# Reading an antibody interface on a HeH/LEM domain, swap by swap

The surface this antibody covers is a loop and parts of the helices on either side of it, mixing charged side chains, a hydrophobic patch and exposed backbone. It belongs to a HeH/LEM domain-containing protein from Eubacteriales, and the binder is an Fv, the paired variable domains of a heavy and a light chain.

Target sequence: MSATAFQRRRRERIKAMREEAEKQLQKTDYSDKTKEELKAILDEKGIAYDARAKKEDLIKLLEGAE

Starting design: VH: EVQLLESGGGLVQPGGSLRLSCAASGFTDDEDVMSWVRQAPGKGLEWVSAIYLGRGTTYYADSVKGRFTISRDNSKNTLYLQMNSLRAEDTAVYYCAKRGYGRLGFGFWGQGTLVTVSS VL: DIQMTQSPSSLSASVGDRVTITCRASQSVLSNLNWYQQKPGKAPKLLIYAADNLESGVPSRFSGSGSGTDFTLTISSLQPEDFATYYCQQNFLYPLTFGQGTKVEIK

In silico complex, binder last:
């Protein structure tokens, strides 16, 4: 493998790692919210949810609607 | 067990108004969703409006926005649909429906009330 | 708005046949898809919720499958009481929407 090809593969790996980290931070933003805050976001987005759902299920709906 | 009974249907002229009622018996959960669903003669089901009984958030089909208003009176266990500026295409059987257990679909339905919009 | 398209619009089948009805959403509804049965002059009856969960009291010959955009209702052995119209309905985004219906008739 040439030095140029090695540097290209390294840059591509770093980019992929950065994109994954940004995605994880977006998921973490929802987990910091209360159920009532999540319901308010779901209301605004027009996402149907169960009023008695657990917090993790509300987060799944928000993440699935991306 | 939840039982739903619609009333208030009838014959009305175009441009008129009508208020439908849905009496709920056995209803003790005031946090979930109730909805109106209609069916024109010989046609399929069309969702009309929904309300979260706890939060009061409402949604409407585009075909009825600005003309219909969903509301509830939890002290009477009653759901309402105020229909204004009625049109011939609003002619349908109107069902009241309630979601059963959470993530479930609409497991409870009334028998429907007929609204006919004609001269 | 999410459009729901059922296939076929109607079918004729004999008692004992395996019947399959499909429902396609114009965008992903995750698993938030319900199936209803309706007989003439009656209110709809919930059969399947959340794509593949059988509602209480519904015979085990009914089953649902699928996720995302493509969903299937299957009746493994059609019975005389199963002649009805079937509707799929997405419960993911408001406005909630139904498919156009599939009429199942006796042959």
């Amino acid at each position: 493998m040439s030095a140029t090809a090695f540097q290209r593969r390294r840059r591509e790996r770093i980019k992929a790692m950065r994109e994954e980290a940004e995605k994880q931070l977006q998921k973490t933003d929802y987990s910091d919210k209360t159920k009532e805050e999540l319901k308010a976001i779901l209301d605004e987005k027009g996402i149907a949810y169960d009023a008695r759902a657990k917090k993790e299920d509300l987060i799944k709906l928000l993440e699935g609607a991306e | 067990e939840v039982q739903l009974l619609e009333s208030g249907g009838g014959l009305v002229q175009p441009g008129g108004s009508l208020r439908l009622s849905c009496a709920a018996s056995g209803f003790t959960d005031d946090e979930d969703v109730m909805s109106w669903v209609r069916q024109a003669p010989g046609k399929g089901l069309e969702w009309v409006s929904a309300i979260y009984l706890g939060r009061g958030t409402t949604y409407y089909a585009d075909s009825v926005k600005g003309r219909f208003t969903i509301s509830r009176d939890n002290s009477k266990n009653t759901l309402y649909l105020q229909m204004n500026s009625l049109r011939a295409e609003d002619t349908a059987v109107y069902y009241c429906a309630k979601r059963g257990y959470g993530r479930l679909g609409f497991g409870f339905w009334g028998q429907g009330t007929l609204v006919t919009v004609s001269s | 708005d999410i459009q729901m398209t059922q296939s076929p619009s109607s079918l004729s089948a004999s008692v004992g046949d395996r019947v399959t009805i499909t429902c396609r959403a114009s965008q992903s509804v995750l698993s938030n898809l319900n199936w209803y049965q309706q007989k003439p002059g009656k209110a709809p009856k919930l059969l399947i919720y959340a794509a593949d969960n059988l509602e209480s009291g519904v015979p085990s010959r009914f089953s649902g499958s699928g996720s995302g955009t493509d969903f299937t209702l299957t009746i493994s052995s059609l019975q005389p009481e199963d002649f009805a119209t079937y509707y799929c309905q997405q419960n993911f985004l408001y406005p909630l929407t139904f498919g156009q219906g599939t009429k199942v008739e006796i042959k």

All structures and binding changes here are computed predictions, with no laboratory measurement behind them. Numbering is sequential along each chain. Binder residues are labelled heavy or light, and each candidate is built from, and compared with, the best design so far.

## Heavy Y59->Q

What happens when glutamine replaces this CDR-H2 tyrosine? The modelled interaction gets much weaker, and the swap is dropped. The tyrosine hydrogen-bonds to the backbone of target D43 and rests against target G46. With glutamine, the antibody cannot be placed reliably. The shorter, flexible side chain probably cannot supply the ring's reach and flat surface.

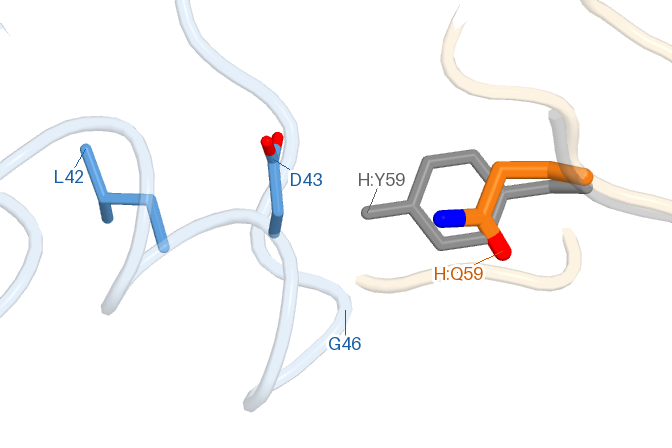
Heavy Y59->Q, laid onto the earlier pose near target L42, D43 and G46, with the old side chain gray, the new one orange and target residues blue. Throughout, dashed lines are the polar contacts of just the one model drawn; some don't hold up in repeat predictions, and the text doesn't count them.

## Heavy G100->E

How does CDR-H3 take a negative charge in place of glycine? Predicted affinity rises, and this becomes the best design so far. The glycine only grazes target R52, and the glutamate makes no lasting contact, so direct interactions do not explain the gain. Longer-range attraction to that arginine is one possibility.

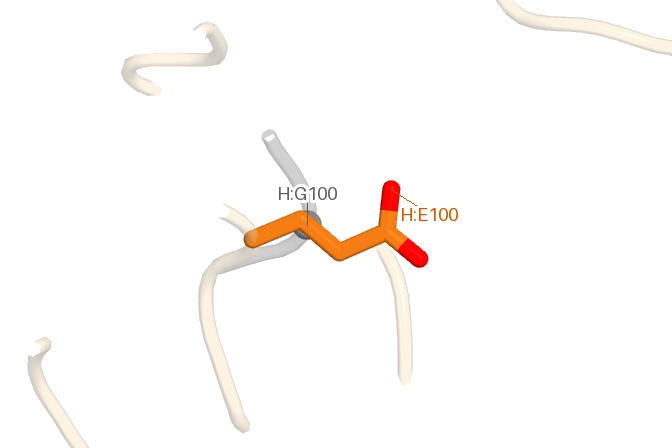
Heavy G100->E, with no target residue near enough to draw.

## Heavy G107->A

Does one added methyl group matter further along CDR-H3? This candidate is a far poorer predicted binder and is discarded. The glycine has no steady contact with the target, yet alanine leaves the complex without a dependable pose. The loop may need glycine's small size or backbone freedom here.

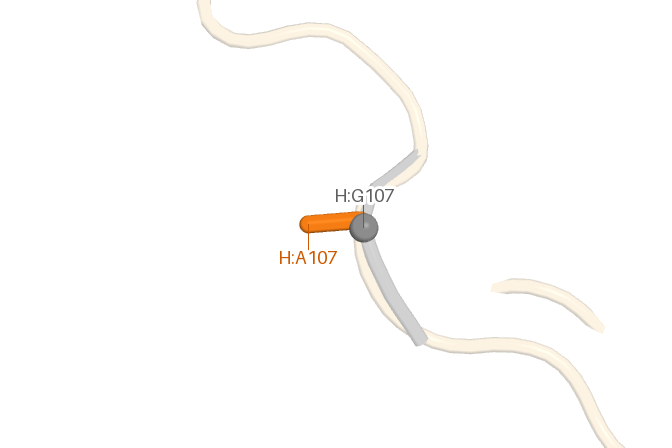
Heavy G107->A, laid onto the earlier pose, with no target residue in range.

## Heavy T57->V + heavy R99->T

What comes of changing CDR-H2 and CDR-H3 together? The result is expected to be a stronger binder, and both swaps join heavy E100 in the best design so far.

Valine still leans on target D43 but lacks the threonine's hydrogen bond to it. Heavy T99 gives up the arginine's hydrogen bond to the backbone of target Y49. Elsewhere, heavy E31 settles against target A51 and heavy L104 against target Y49, while heavy D32 gains a salt bridge with target R52 and no longer sits close to the like-charged target D50. These adjustments may outweigh the lost bonds, though neither swap can be credited alone.

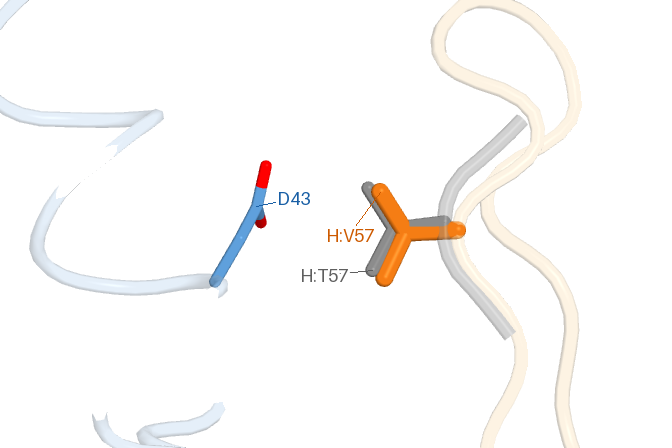
Heavy T57->V beside target D43.

## Heavy E31->Y + heavy T99->N

What about an aromatic ring in CDR-H1 and an amide in CDR-H3? Predicted affinity holds about level, so neither is kept. The tyrosine covers target A51 and R52 as the glutamate did, and asparagine, like threonine, makes no steady target contact. Heavy L104 picks up target A48 while light L30 loses target L61, perhaps an even trade.

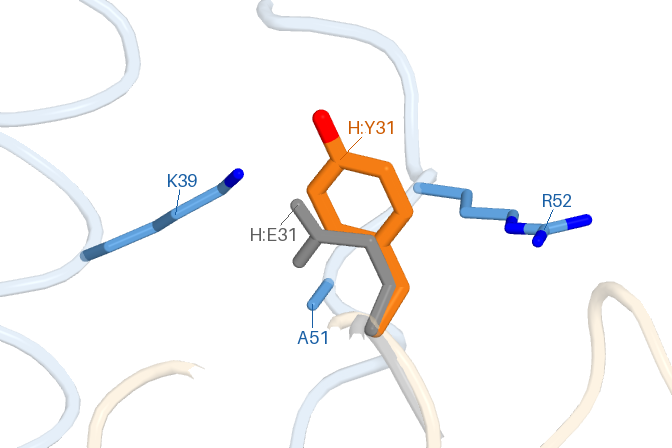
Heavy E31->Y near target K39, A51 and R52.

## Heavy E31->Y + heavy R103->H

How does the same tyrosine fare with a histidine in CDR-H3? The modelled interaction is essentially unchanged, and the pair is set aside. Heavy Y31 again lies against target A51 and R52, and heavy L104 reaches target A48. Heavy position 103 hydrogen-bonds to target D50 through its own backbone, which histidine offers just as arginine does.

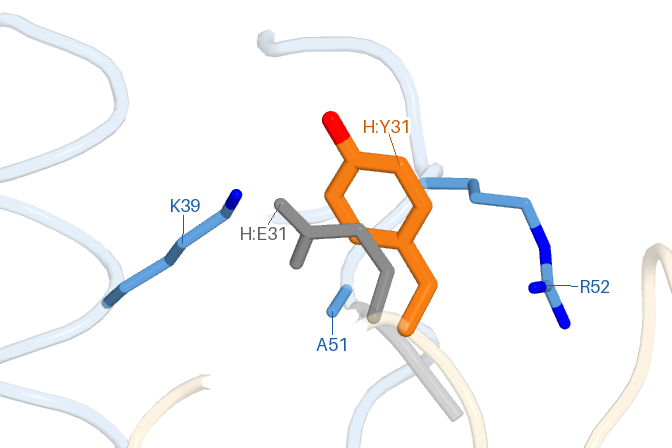
Heavy E31->Y, from the candidate with heavy R103->H, near target K39, A51 and R52.

## Heavy E31->Y + heavy V33->I

And when its partner is a slightly larger CDR-H1 side chain? Predicted affinity falls, and both swaps are dropped. Heavy Y31 and L104 behave as before, while the isoleucine brushes target Y49, which the valine did not steadily touch. Since the tyrosine was tolerated in other pairings, crowding by isoleucine is a reasonable suspicion, but it was never tested alone.

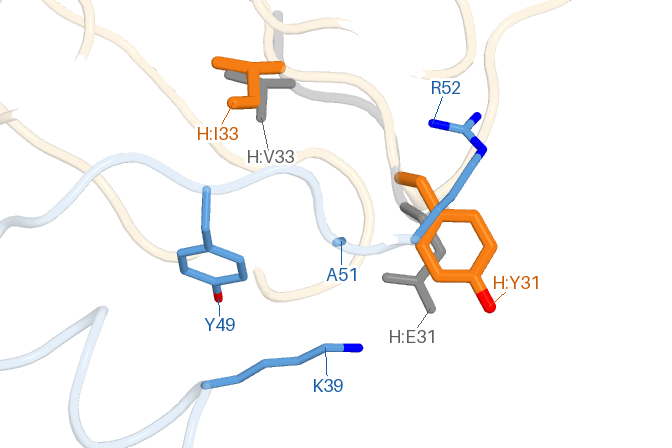
Heavy E31->Y + heavy V33->I with target K39, Y49, A51 and R52.

## Heavy V57->T + heavy Y101->K

What if threonine returns to CDR-H2 while lysine enters CDR-H3? This is expected to be a much weaker binder, and it goes no further. The threonine restores its hydrogen bond to target D43, and the lysine lies against target R52, as the tyrosine did. Replacing a ring with a positive charge beside arginine could be costly, although the paired swaps leave the cause open.

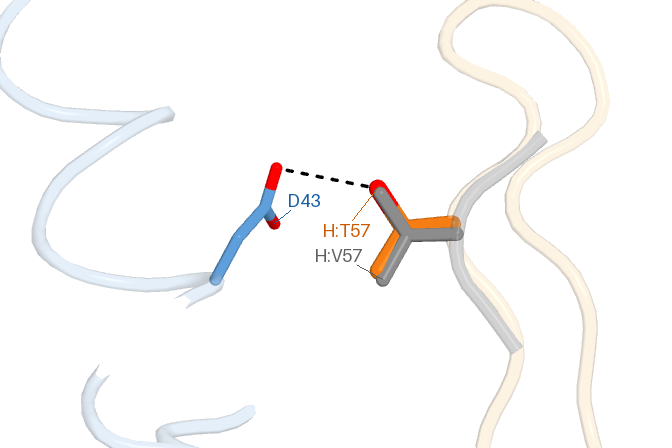
Heavy V57->T next to target D43.

## Heavy R55->Y

Can tyrosine stand in for this CDR-H2 arginine? Predicted affinity falls sharply, so the arginine stays. It forms salt bridges with target E36 and D43, lies along target K39 and hydrogen-bonds to target Y49. Tyrosine merely skims E36 and K39. The pose shifts, with light L30 losing target L61 and light Y94 losing target G46. A neutral ring apparently cannot anchor this acidic patch.

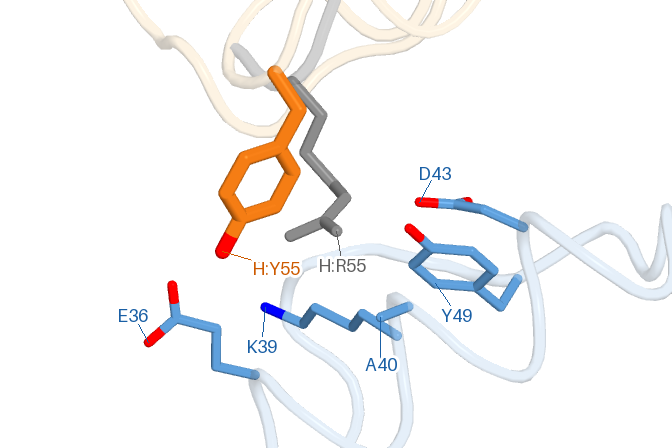
Heavy R55->Y among target E36, K39, A40, D43 and Y49.

## Heavy Y101->G

What follows from removing this CDR-H3 side chain altogether? The modelled interaction gets far weaker, and the swap is rejected. Tyrosine rests against target R52, whereas glycine hardly reaches it. Together with the lysine candidate, this suggests that the ring matters, plausibly because an aromatic face suits arginine's flat, charged tip.

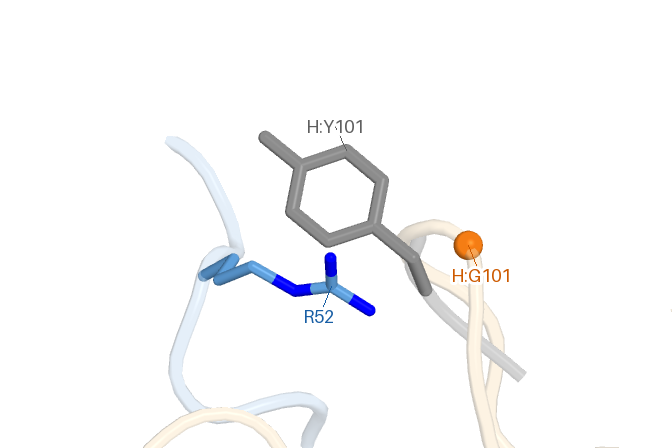
Heavy Y101->G beside target R52.

## Light F92->Y

What does a hydroxyl on this CDR-L3 ring do? The candidate is about as good a predicted binder, and phenylalanine remains. Both rings nestle against target I47, L61 and A65, and both residues bond backbone to backbone with target A48. Tyrosine adds hydrogen bonds to the backbone of target L61, G64 and A65, which may only repay the cost of taking those groups out of water.

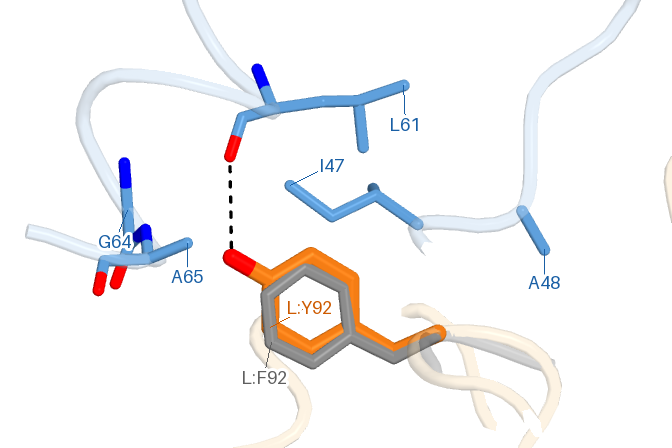
Light F92->Y with target I47, A48, L61, G64 and A65.

## Heavy E100->R

How does reversing this CDR-H3 charge play out? It gives a poorer predicted binder, so glutamate is retained. In this design, either side chain only grazes target R52, and with arginine heavy L104 gains contact with target A48. Glutamate has now outdone both glycine and arginine, which fits a preference for negative charge near R52 even without a salt bridge.

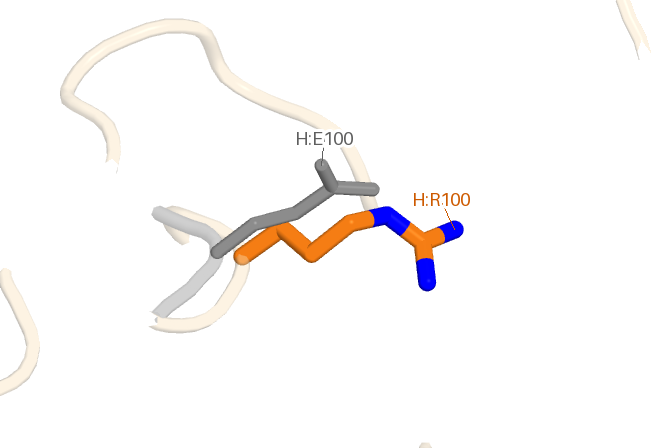
Heavy E100->R, with no target residue close enough to show.

## Heavy Y52->N

What happens with a small amide in place of this CDR-H2 ring? Predicted affinity hardly moves, and the swap is not adopted. The tyrosine lies against target Y49 and hydrogen-bonds to its backbone. Asparagine scarcely touches it, and heavy R55 loses its own bond to Y49. The contacts do not explain why these losses cost so little.

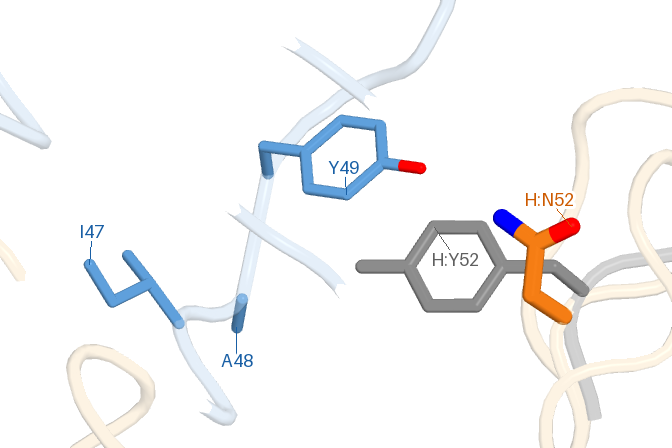
Heavy Y52->N near target I47, A48 and Y49.

## Heavy R103->Y

How does tyrosine compare with this CDR-H3 arginine? The modelled interaction stays about the same, leaving the best design so far in place. The binder's backbone hydrogen bond to target D50 persists, and heavy L104 adds contact with target A48. As with histidine, the backbone seems to matter more than the side chain.

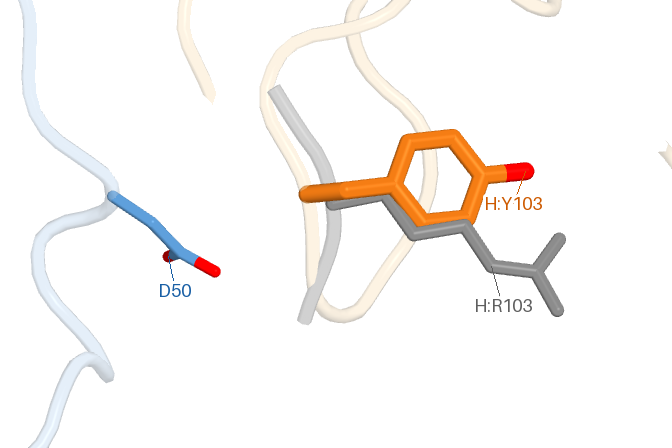
Heavy R103->Y beside target D50.

## Light N91->P

What does a rigid proline do in CDR-L3? The expected binding strength is much as before, and asparagine is kept. Both residues only brush target A48, and light L30 loses its contact with target L61. The loop presumably accommodates proline without much strain.

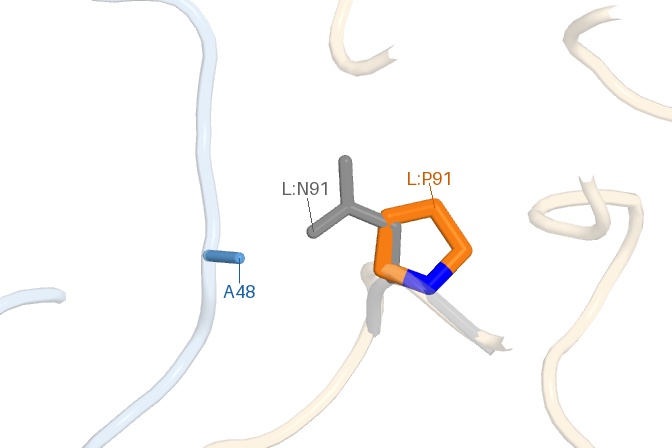
Light N91->P next to target A48.

## What this target wants from a binder

The best design overall carries heavy T57->V + heavy R99->T + heavy G100->E. It is a better predicted binder than the start, with moderate confidence in its modelled interface.

Final design: VH: EVQLLESGGGLVQPGGSLRLSCAASGFTDDEDVMSWVRQAPGKGLEWVSAIYLGRGVTYYADSVKGRFTISRDNSKNTLYLQMNSLRAEDTAVYYCAKTEYGRLGFGFWGQGTLVTVSS VL: DIQMTQSPSSLSASVGDRVTITCRASQSVLSNLNWYQQKPGKAPKLLIYAADNLESGVPSRFSGSGSGTDFTLTISSLQPEDFATYYCQQNFLYPLTFGQGTKVEIK

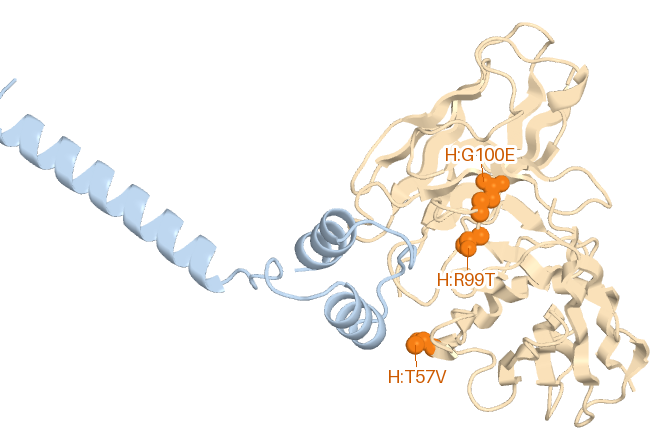
The whole final complex, with the target pale blue, the binder pale orange and side chains that differ from the start as orange spheres.

The predictions favor arginine at heavy 55 against target E36 and D43, and tyrosine at heavy 59 against target D43 and G46. Around target R52, they favor the ring of heavy Y101 and acidic neighbours: heavy D29 and D32 form salt bridges, while heavy E100 may act from further away. Heavy V57 and T99 are favored as a pair.

On the light chain, either phenylalanine or tyrosine at 92 suits the hydrophobic patch of target I47, L61 and A65. Light L30, L93 and Y94 add to the modelled interface but were never varied. Heavy 31, 52 and 103 and light 91 appear more forgiving.

The predictions argue against losing heavy R55, Y59 or Y101, enlarging heavy G107, or placing a positive charge at heavy 100, and they suggest caution with extra bulk at heavy 33. Added hydrogen bonds alone do not reliably raise predicted affinity against this target.